Researcher: The target is a tetratricopeptide repeat-containing protein from Roseateles, possibly just one domain of it.

Target sequence: MPKFHSLLHSCCIVLAALTSTALHAAALEDAQALWASGKRDQAIQAAENALKTTPDDPRLRFTLGTMLMEQRQLERARVIFTSLIEDYPDLADPYNNLAVIHAARGEYEAARQSLTRALELQPDHAQAQENLGDVLMRLAQQAYERALKQPLGDDSALRLKLQRVSDLNNGKRPAS

Starting antibody Fv: VH: EVQLVESGGGLVQPGGSLRLSCAASGFTIDYGPIHWVRQAPGKGLEWVASIYPWFGSIYYADSVKGRFTISADTSKNTAYLQMNSLRAEDTAVYYCARSQGPRGLAYWGQGTLVTVSS VL: DIQMTQSPSSLSASVGDRVTITCRASQSIGSYLAWYQQKPGKAPKLLIYSASSLQSGVPSRFSGSRSGTDFTLTISSLQPEDFATYYCQQYLNKPRTFGQGTKVEIK

This is the structural model for those sequences.
Amino acid sequence: MPKFHSLLHSCCIVLAALTSTALHAAALEDAQALWASGKRDQAIQAAENALKTTPDDPRLRFTLGTMLMEQRQLERARVIFTSLIEDYPDLADPYNNLAVIHAARGEYEAARQSLTRALELQPDHAQAQENLGDVLMRLAQQAYERALKQPLGDDSALRLKLQRVSDLNNGKRPAS
Amino acid sequence: EVQLVESGGGLVQPGGSLRLSCAASGFTIDYGPIHWVRQAPGKGLEWVASIYPWFGSIYYADSVKGRFTISADTSKNTAYLQMNSLRAEDTAVYYCARSQGPRGLAYWGQGTLVTVSS
Amino acid sequence: DIQMTQSPSSLSASVGDRVTITCRASQSIGSYLAWYQQKPGKAPKLLIYSASSLQSGVPSRFSGSRSGTDFTLTISSLQPEDFATYYCQQYLNKPRTFGQGTKVEIK
């Protein structure tokens, strides 16, 4: 009889947890499905509504942040990723996305700092490594532009470096 | 109610392998990180590994990197620690634990003993 | 790695005493510091998180504070059930390092 009583208690606990878990999983999946079908405002609203029920869900917070970032609502996205960093300081993904927001604003040193943190946490994060490369190329372009404002004699090599990095940053492929 | 139950501990020879399980109930392991922390007999606590199952982020202490593998099976709501190339200094009680937001390790299992001895 | 140095290693105190345990981080960890209580044969129990926030269900005689990289756990009036070993842990960076522990004995 103790085993039946324990099993019934476990079933009741499991049913309650499954109901709550299934509702949260369906809400996240529903928001992602709306997004994938192009119903972006509805997807954002669905994620926001789900967060009223489970405000601590980091999956849902992160997903909402990425949706907002894609819709160019950068300040709202920044607030979400910053709050995730405060709650989960050893999670690399929010730092990478925060760096993308900084780069979209032209804030390349802040972007570099966020990417450095992401790579400290997860050194094999391929997207963060590529993003760091892109940010460093933007910083290099800015430094060359500043150097050309105060030229010291023959600046033809510096102008070539600036041209090459500018072409890379603008998506041009050099002729080989 | 959040519960974590470790299992799979036992006696193993140096160089051997063992898999620990951490069965979770009252939450889904996708919601946040699961951690393994160990305590050698009469010694302090040592963090071993962490996983964020949904994000796919995995971290190891240097002392176990390359020998231990943390994983999660969401369908069973269970995290695992695969321990290979075991050494005498791996002898400890192994706890799984869960952090929730900014709160450090709020939930702990009762631990499972691993003894590595010739 | 961030080293966490606890002091003292052990102490003895009487019921009703104010007890203070300190923990120093080898570099800045902000407020990402937790305190745990562990009784013999039991899993650790979270007391304080974010340096000074009291975990739900923990008696108000426990408190935490931060000054730079120095952190303090205070028990304002020691009770017989407070016999335990206490650990700090930083959780800003991996590895999530623990202090070596402080054993509190009740006279």
């Amino acid at each position: 009889m103790p085993k039946f009583h324990s099993l019934l208690h476990s079933c009741c606990i499991v049913l309650a947890a499954l109901t709550s878990t299934a509702l949260h999983a369906a809400a996240l999946e529903d928001a992602q499905a709306l997004w994938a079908s192009g119903k972006r405002d509805q997807a954002i609203q669905a994620a926001e509504n789900a967060l009223k029920t489970t405000p601590d869900d980091p999956r849902l917070r992160f997903t909402l942040g990425t949706m907002l970032m894609e819709q160019r609502q950068l300040e709202r996205a920044r607030v979400i990723f910053t709050s995730l960093i405060e709650d989960y300081p050893d999670l690399a993904d929010p730092y990478n996305n925060l760096a993308v927001i900084h780069a979209a604003r032209g804030e390349y040193e802040a972007a570099r700092q966020s990417l450095t943190r992401a790579l400290e946490l997860q050194p094999d994060h391929a997207q963060a490594q590529e993003n760091l490369g892109d940010v460093l190329m933007r910083l290099a372009q800015q430094a060359y532009e500043r150097a050309l404002k105060q030229p010291l004699g023959d600046d033809s090599a510096l102008r070539l470096k600036l041209q090459r990095v500018s072409d890379l940053n603008n998506g041009k492929r050099p002729a080989s | 109610e959040v519960q974590l139950v470790e299992s799979g501990g036992g006696l193993v020879q140096p160089g051997g392998s063992l898999r620990l399980s951490c069965a979770a109930s009252g939450f889904t392991i996708d919601y946040g990180p699961i951690h393994w922390v160990r305590q050698a007999p009469g010694k302090g606590l040592e963090w071993v590994a962490s996983i964020y199952p949904w994000f796919g982020s995995i971290y190891y202490a240097d002392s176990v990197k390359g020998r231990f593998t943390i994983s999660a099976d969401t369908s069973k709501n269970t995290a695992y620690l695969q321990m290979n190339s075991l050494r005498a200094e791996d002898t400890a009680v192994y706890y799984c634990a869960r952090s929730q937001g900014p709160r450090g390790l709020a939930y702990w299992g009762q631990g499972t003993l691993v003894t590595v001895s010739s | 790695d961030i080293q966490m140095t606890q002091s003292p290693s052990s102490l003895s105190a009487s019921v009703g005493d104010r007890v203070t345990i300190t923990c120093r981080a080898s570099q800045s960890i902000g407020s990402y510091l937790a305190w745990y209580q562990q009784k013999p044969g039991k899993a650790p129990k979270l007391l304080i998180y974010s340096a000074s926030s009291l975990q739900s269900g923990v008696p108000s005689r426990f408190s935490g504070s931060r000054s730079g990289t120095d952190f303090t756990l205070t028990i304002s009036s020691l009770q017989p059930e407070d016999f335990a070993t206490y650990y700090c842990q930083q959780y800003l960076n991996k590895p999530r390092t623990f202090g070596q522990g402080t054993k509190v004995e009740i006279k």

Where is the site?

Modeller: It spans helices bearing H24, L28, R59, F62, D93 and R117, and a loop from Y88 to L91. Target residues have no prefix, H: and L: mark the antibody's heavy and light chains, and numbering is sequential along each. Every structure and outcome here is computed, with no measured affinity behind it.

Researcher: The first step is H:T28->P with L:N93->D. The threonine rests against T21, and the asparagine hydrogen-bonds to R117.

Modeller: The pair is predicted to strengthen binding and becomes the baseline. H:P28 has no steady contact, while L:D93 forms a salt bridge with R117. Charge pairing is the likely gain, though neither mutation appears alone.

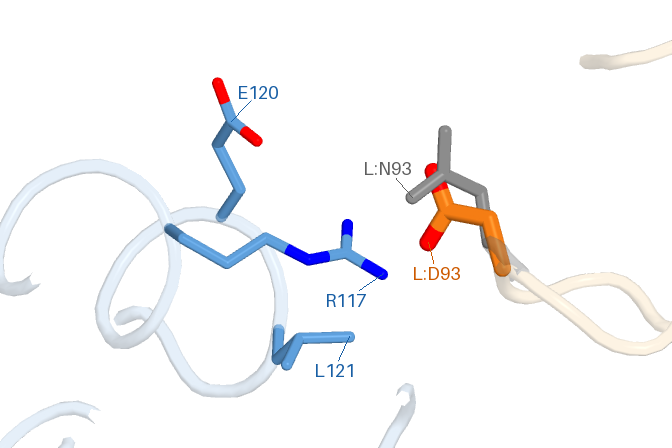
L:N93->D near R117, E120 and L121, with the old side chain gray, the new orange and the target blue. Each close-up shows one of several predicted models, with close polar atoms joined by dashes; the text goes by what most predictions agree on, which may be fewer bonds.

Researcher: Next come H:I29->F, H:Y52->F, H:W54->F and L:D93->N. H:I29 has no steady contact, H:Y52 touches Y88 and L91 and hydrogen-bonds to D90, H:W54 meets L28, R59 and F62, and L:D93 pairs with R117.

Modeller: This ranks about level, so the baseline stays. H:F52 trades the D90 bond for contact with P58, H:F54 loses L28, and the R117 salt bridge becomes a hydrogen bond. Gains and losses may cancel.

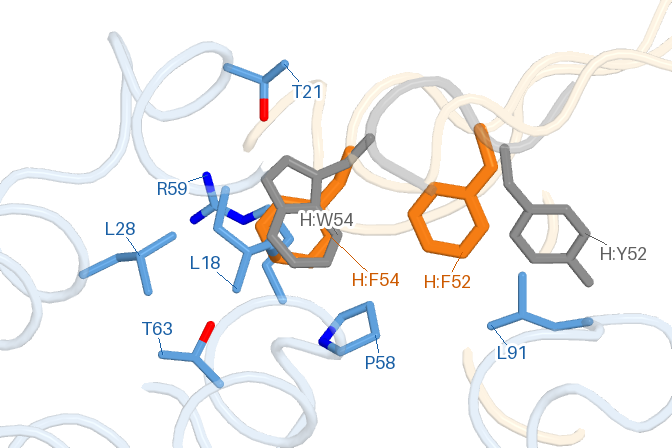
H:W54->F and H:Y52->F near L28, P58, R59 and L91.

Researcher: What about H:Y52->F and H:W54->F with H:Y31->E and L:L92->F? H:Y31 touches T54, D57 and R59; L:L92 touches P89 and bonds to R117 through its backbone.

Modeller: That set is predicted to be beneficial and carries forward. H:E31 hydrogen-bonds to H24, though it sits near the like-charged D57. H:F52 meets P58, Y88 and L91, H:F54 meets L28 and R59, and L:F92 lies against R117. Phenylalanine plausibly suits these nonpolar surfaces, but no single mutation can take the credit.

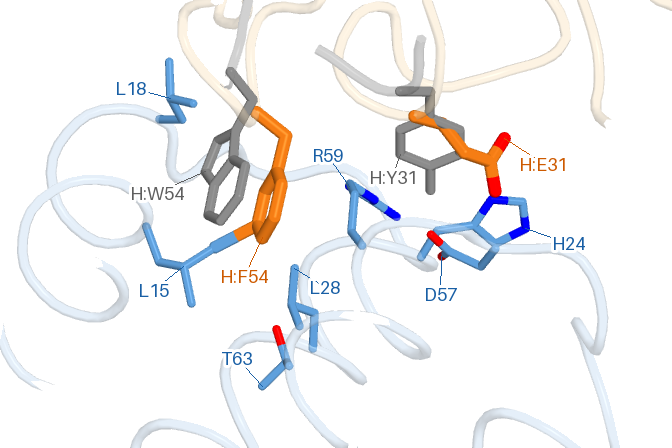
H:W54->F and H:Y31->E near H24, L28, D57 and R59.

Researcher: Now H:S57->N, H:Y59->W, H:P102->G and L:F92->I. The first two graze Q122 and L121 respectively, the proline contacts D87, and the phenylalanine R117.

Modeller: The step is predicted to be neutral and is not kept. H:N57 hydrogen-bonds to Q122 and L:I92 reaches P89, but H:G102 hardly meets the target and H:G101 loses its backbone bond to Y88, perhaps an even trade.

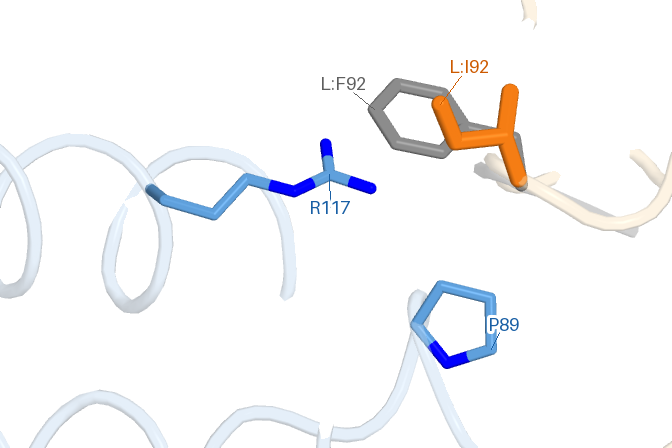
L:F92->I beside P89 and R117.

Researcher: And H:F55->W, L:F92->L and L:D93->E? H:F55 sits against F62, L91 and D93, while both light-chain residues engage R117.

Modeller: These are predicted to weaken binding greatly. H:W55 retains those neighbours and adds a hydrogen bond to D93, and both bonds to R117 survive, but H:F52 loses Y88. The larger ring may disturb neighbouring packing, though the contacts explain little of the drop.

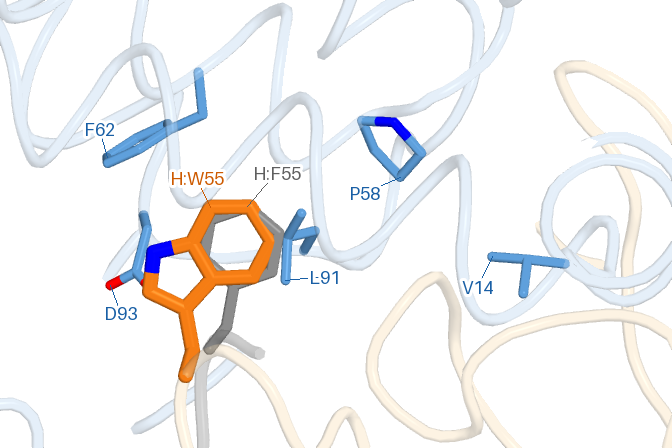
H:F55->W beside F62, L91 and D93.

Researcher: Suppose those same positions, with the same partners, take H:F55->S, L:F92->V and L:D93->L.

Modeller: The design ranks lower. H:S55 hydrogen-bonds to D93 but gives up L91, L:L93 touches L121 instead of pairing with R117, and H:E31 loses H24. Less nonpolar cover and the missing salt bridge probably both matter.

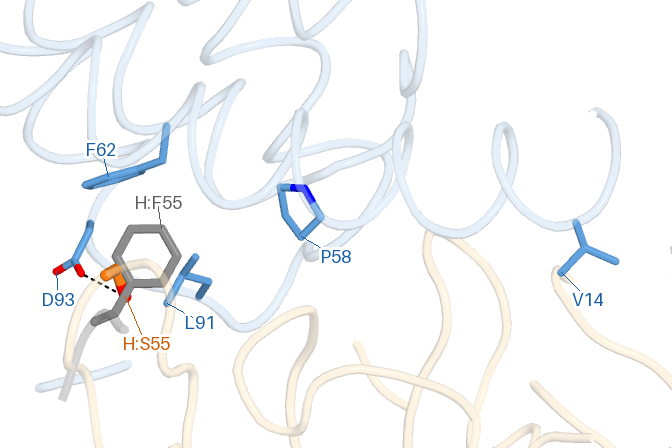
H:F55->S near F62, L91 and D93.

Researcher: Next are H:P102->K, H:L105->I and L:Y91->H. The proline touches D87, the leucine has no steady contact, and the tyrosine skims P89 and D90.

Modeller: Together they are predicted to strengthen binding, giving a new baseline. H:K102 lies against E86, L:F92 gains P89, and the other two remain peripheral. Lysine may suit the acidic E86 and D87, although no salt bridge appears.

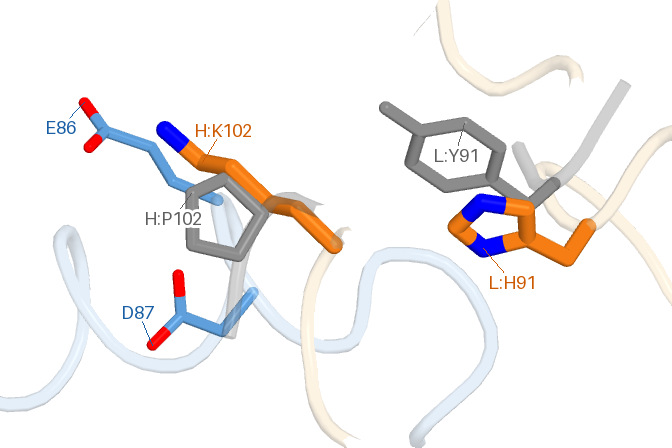
H:P102->K and L:Y91->H, with target residues E86 and D87.

Researcher: How do H:D30->N, H:F52->S, H:F54->M and L:D93->N fare? The aspartates pair with R59 and R117 respectively; H:F52 covers P58, Y88 and L91, and H:F54 covers L28 and R59.

Modeller: They rank far lower. Both salt bridges become hydrogen bonds, H:S52 only brushes L91, and H:M54 swaps L28 for F62. Removing charge pairs and aromatic surface together is the likely cost.

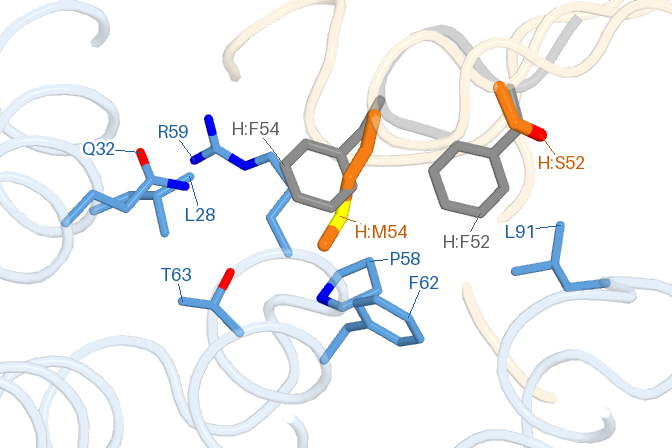
H:F54->M and H:F52->S near L28, P58, R59, F62 and L91.

Researcher: Consider L:Y32->H, L:F92->W and L:D93->R. The tyrosine touches P89 and bonds to the E86 backbone, L:F92 contacts P89 and R117, and L:D93 pairs with R117.

Modeller: The combination is predicted to be deleterious. L:H32 and H:K102 both lose E86. L:R93 finds a salt bridge with E120 but puts positive charge beside R117, and that repulsion may offset it.

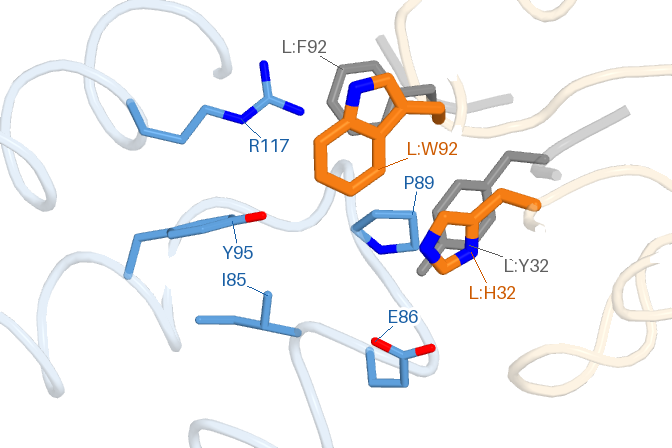
L:F92->W and L:Y32->H near E86, P89 and R117.

Researcher: Then H:F54->L, H:F55->L, H:G101->L and L:R96->K. The rings cover the stretch from L28 and R59 to F62 and L91, the glycine backbone bonds to Y88, and the arginine pairs with D90.

Modeller: Here the step is predicted to weaken binding sharply. The Y88 bond and D90 salt bridge persist, and H:L55 keeps the old partners, but H:L54 loses L28 and H:F52 loses Y88. Leucines may fill this surface less well than flat rings.

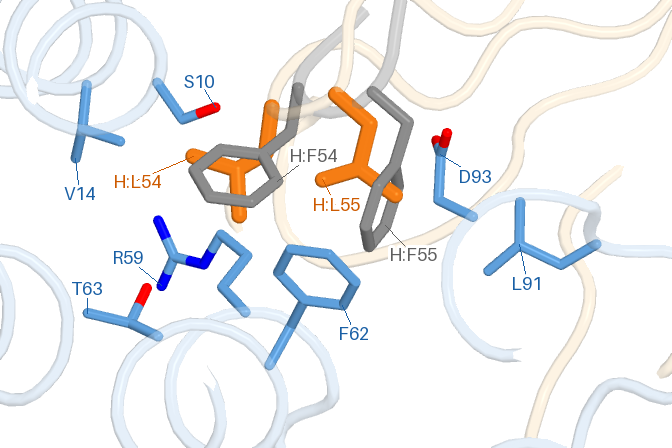
H:F55->L and H:F54->L near R59, F62, L91 and D93.

Researcher: What of H:F55->N with L:R96->K, replacing the ring against F62 and L91 and the partner of D90?

Modeller: That pair ranks lower. L:K96 still pairs with D90, while H:N55 hydrogen-bonds to D93 and leaves F62 and L91. A polar bond seems a poor substitute for that packing, though the lysine could contribute.

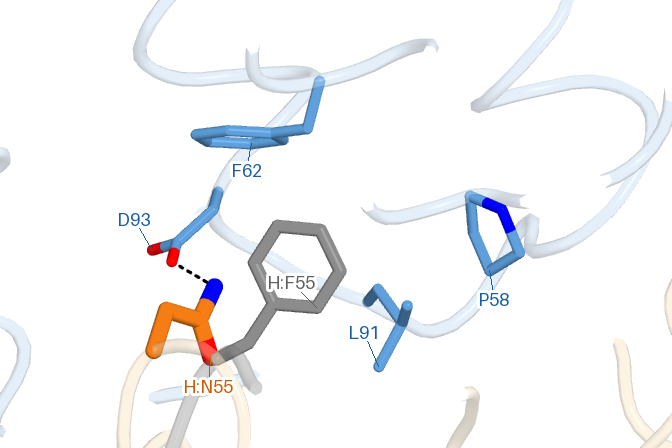
H:F55->N near F62, L91 and D93.

Researcher: Now H:F54->D and L:F92->W, where the old rings meet L28 and R59, and P89 and R117, respectively.

Modeller: This is predicted to be strongly deleterious. H:D54 gains a salt bridge with R59 but loses L28, whereas L:W92 preserves the old contacts. Charge in a partly nonpolar spot is my suspect, although the other step with L:W92 also ranks lower.

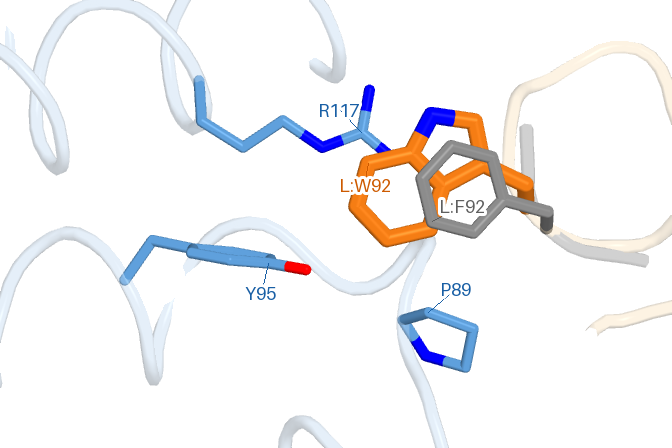
L:F92->W beside P89 and R117.

Researcher: Take H:D30->Y, H:F54->M, H:F55->Y and H:S57->P. The aspartate pairs with R59, the rings have their usual partners, including L28 and D93, and the serine grazes L91.

Modeller: The result ranks much lower. H:Y30 hydrogen-bonds to H24 but cannot form the salt bridge, H:M54 loses L28, and H:Y55 shifts from D93 toward P58 and R59. H:P57 now contacts L91, apparently too little to compensate.

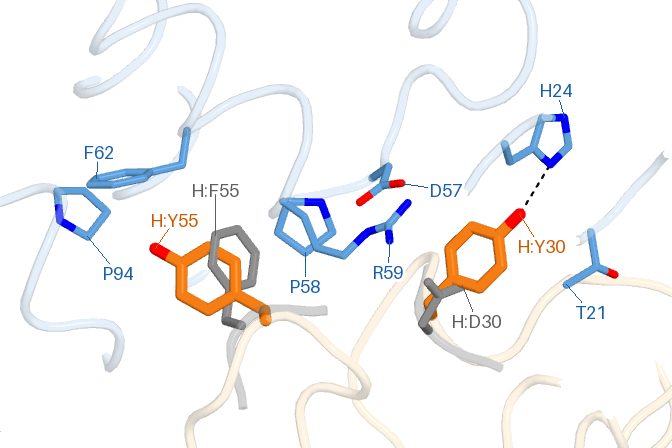
H:F55->Y and H:D30->Y near H24, P58, R59 and F62, with the old binder laid onto the new pose.

Researcher: And H:G101->L with L:F92->Y? Their backbones bond to Y88 and R117 respectively, and the ring also touches P89 and R117.

Modeller: These are predicted to be neutral, leaving the baseline in place. Both backbone bonds hold, and L:Y92 keeps the ring contacts. H:L101 adds contact with D56, D87 and Y88, while H:K102 exchanges E86 for a backbone bond with D87. Both positions seem able to accept these larger side chains.

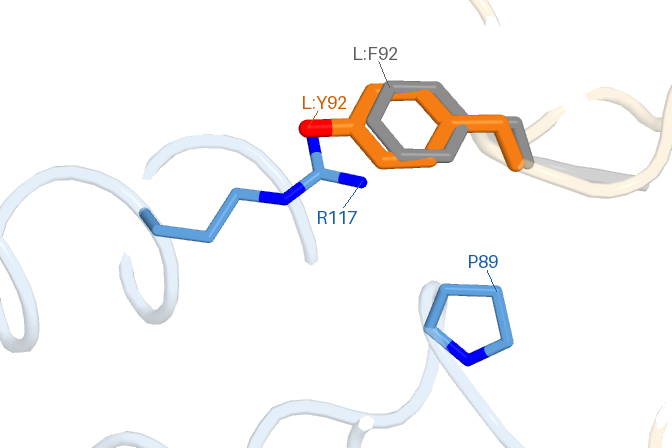
L:F92->Y beside P89 and R117.

Researcher: What about H:F27->L and L:H91->Y? The first skims T21, the second P89 and D90.

Modeller: The rank hardly moves, and the baseline stands. Both stay marginal, although H:E31 gains a salt bridge with R59. Since restoring L:Y91 appears harmless, the earlier gain may owe more to H:K102 or H:I105.

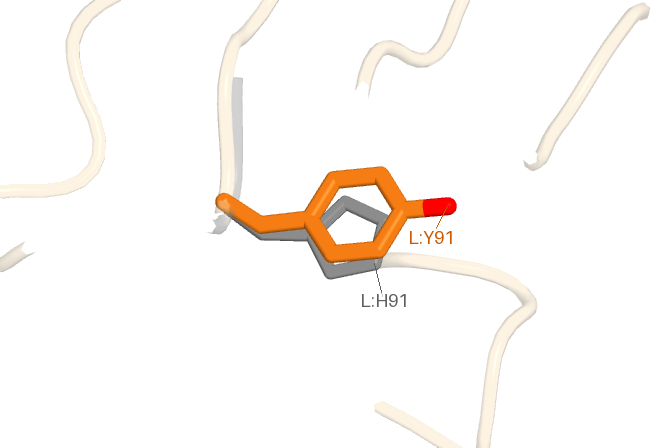
L:H91->Y, with no target residue close enough to draw.

Researcher: Next, H:E31->I, H:F55->K and L:H91->S. The glutamate bonds to H24, the ring meets F62, L91 and D93, and the histidine brushes P89 and D90.

Modeller: They are predicted to weaken binding substantially. H:I31 loses the H24 bond, and H:K55 loses L91 without forming a salt bridge to D93. Charge probably fits poorly beside F62 and L91.

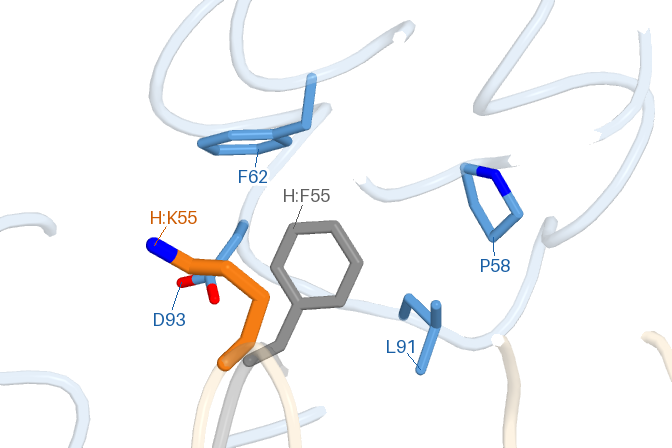
H:F55->K near F62, L91 and D93.

Researcher: Which design is best overall?

Modeller: The baseline from the seventh step, which ranks far higher than the start and has a confidently predicted interface. It carries H:P28, H:E31, H:F52, H:F54, H:K102, H:I105, L:H91, L:F92 and L:D93.

Final sequence: VH: EVQLVESGGGLVQPGGSLRLSCAASGFPIDEGPIHWVRQAPGKGLEWVASIFPFFGSIYYADSVKGRFTISADTSKNTAYLQMNSLRAEDTAVYYCARSQGKRGIAYWGQGTLVTVSS VL: DIQMTQSPSSLSASVGDRVTITCRASQSIGSYLAWYQQKPGKAPKLLIYSASSLQSGVPSRFSGSRSGTDFTLTISSLQPEDFATYYCQQHFDKPRTFGQGTKVEIK

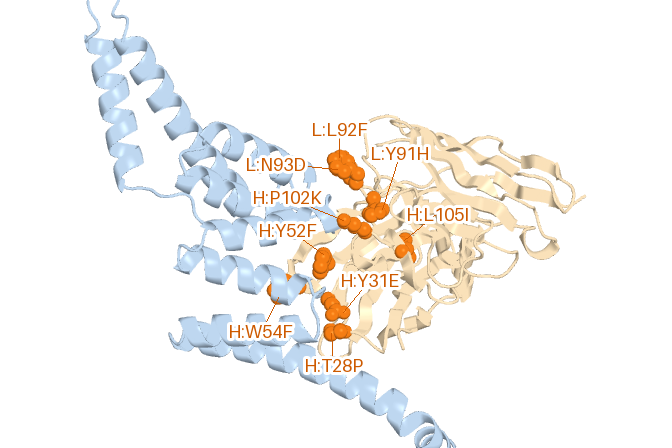
The whole final complex, with the target pale blue, the binder pale orange and side chains differing from the start as orange spheres.

Researcher: So what does this target want from a binder?

Modeller: The predictions favor an aromatic cluster, with H:F52 against P58, Y88 and L91, H:F54 against L28 and R59, and H:F55 against F62 and L91. Every step replacing H:F55 ranks lower, as does every step making H:F54 nonaromatic, though always alongside other mutations.

Around that cluster they favor complementary charges: H:D30 for R59, L:D93 for R117, L:R96 for D90, and perhaps H:K102 near E86. H:E31 and L:Y32 add hydrogen bonds to H24 and the E86 backbone. H:G101 and L:F92 bond through their backbones and appear to allow some side-chain variation.

They argue against positive charge beside R117, and against trading the central phenylalanines for polar or charged residues, even when that adds a hydrogen bond or salt bridge.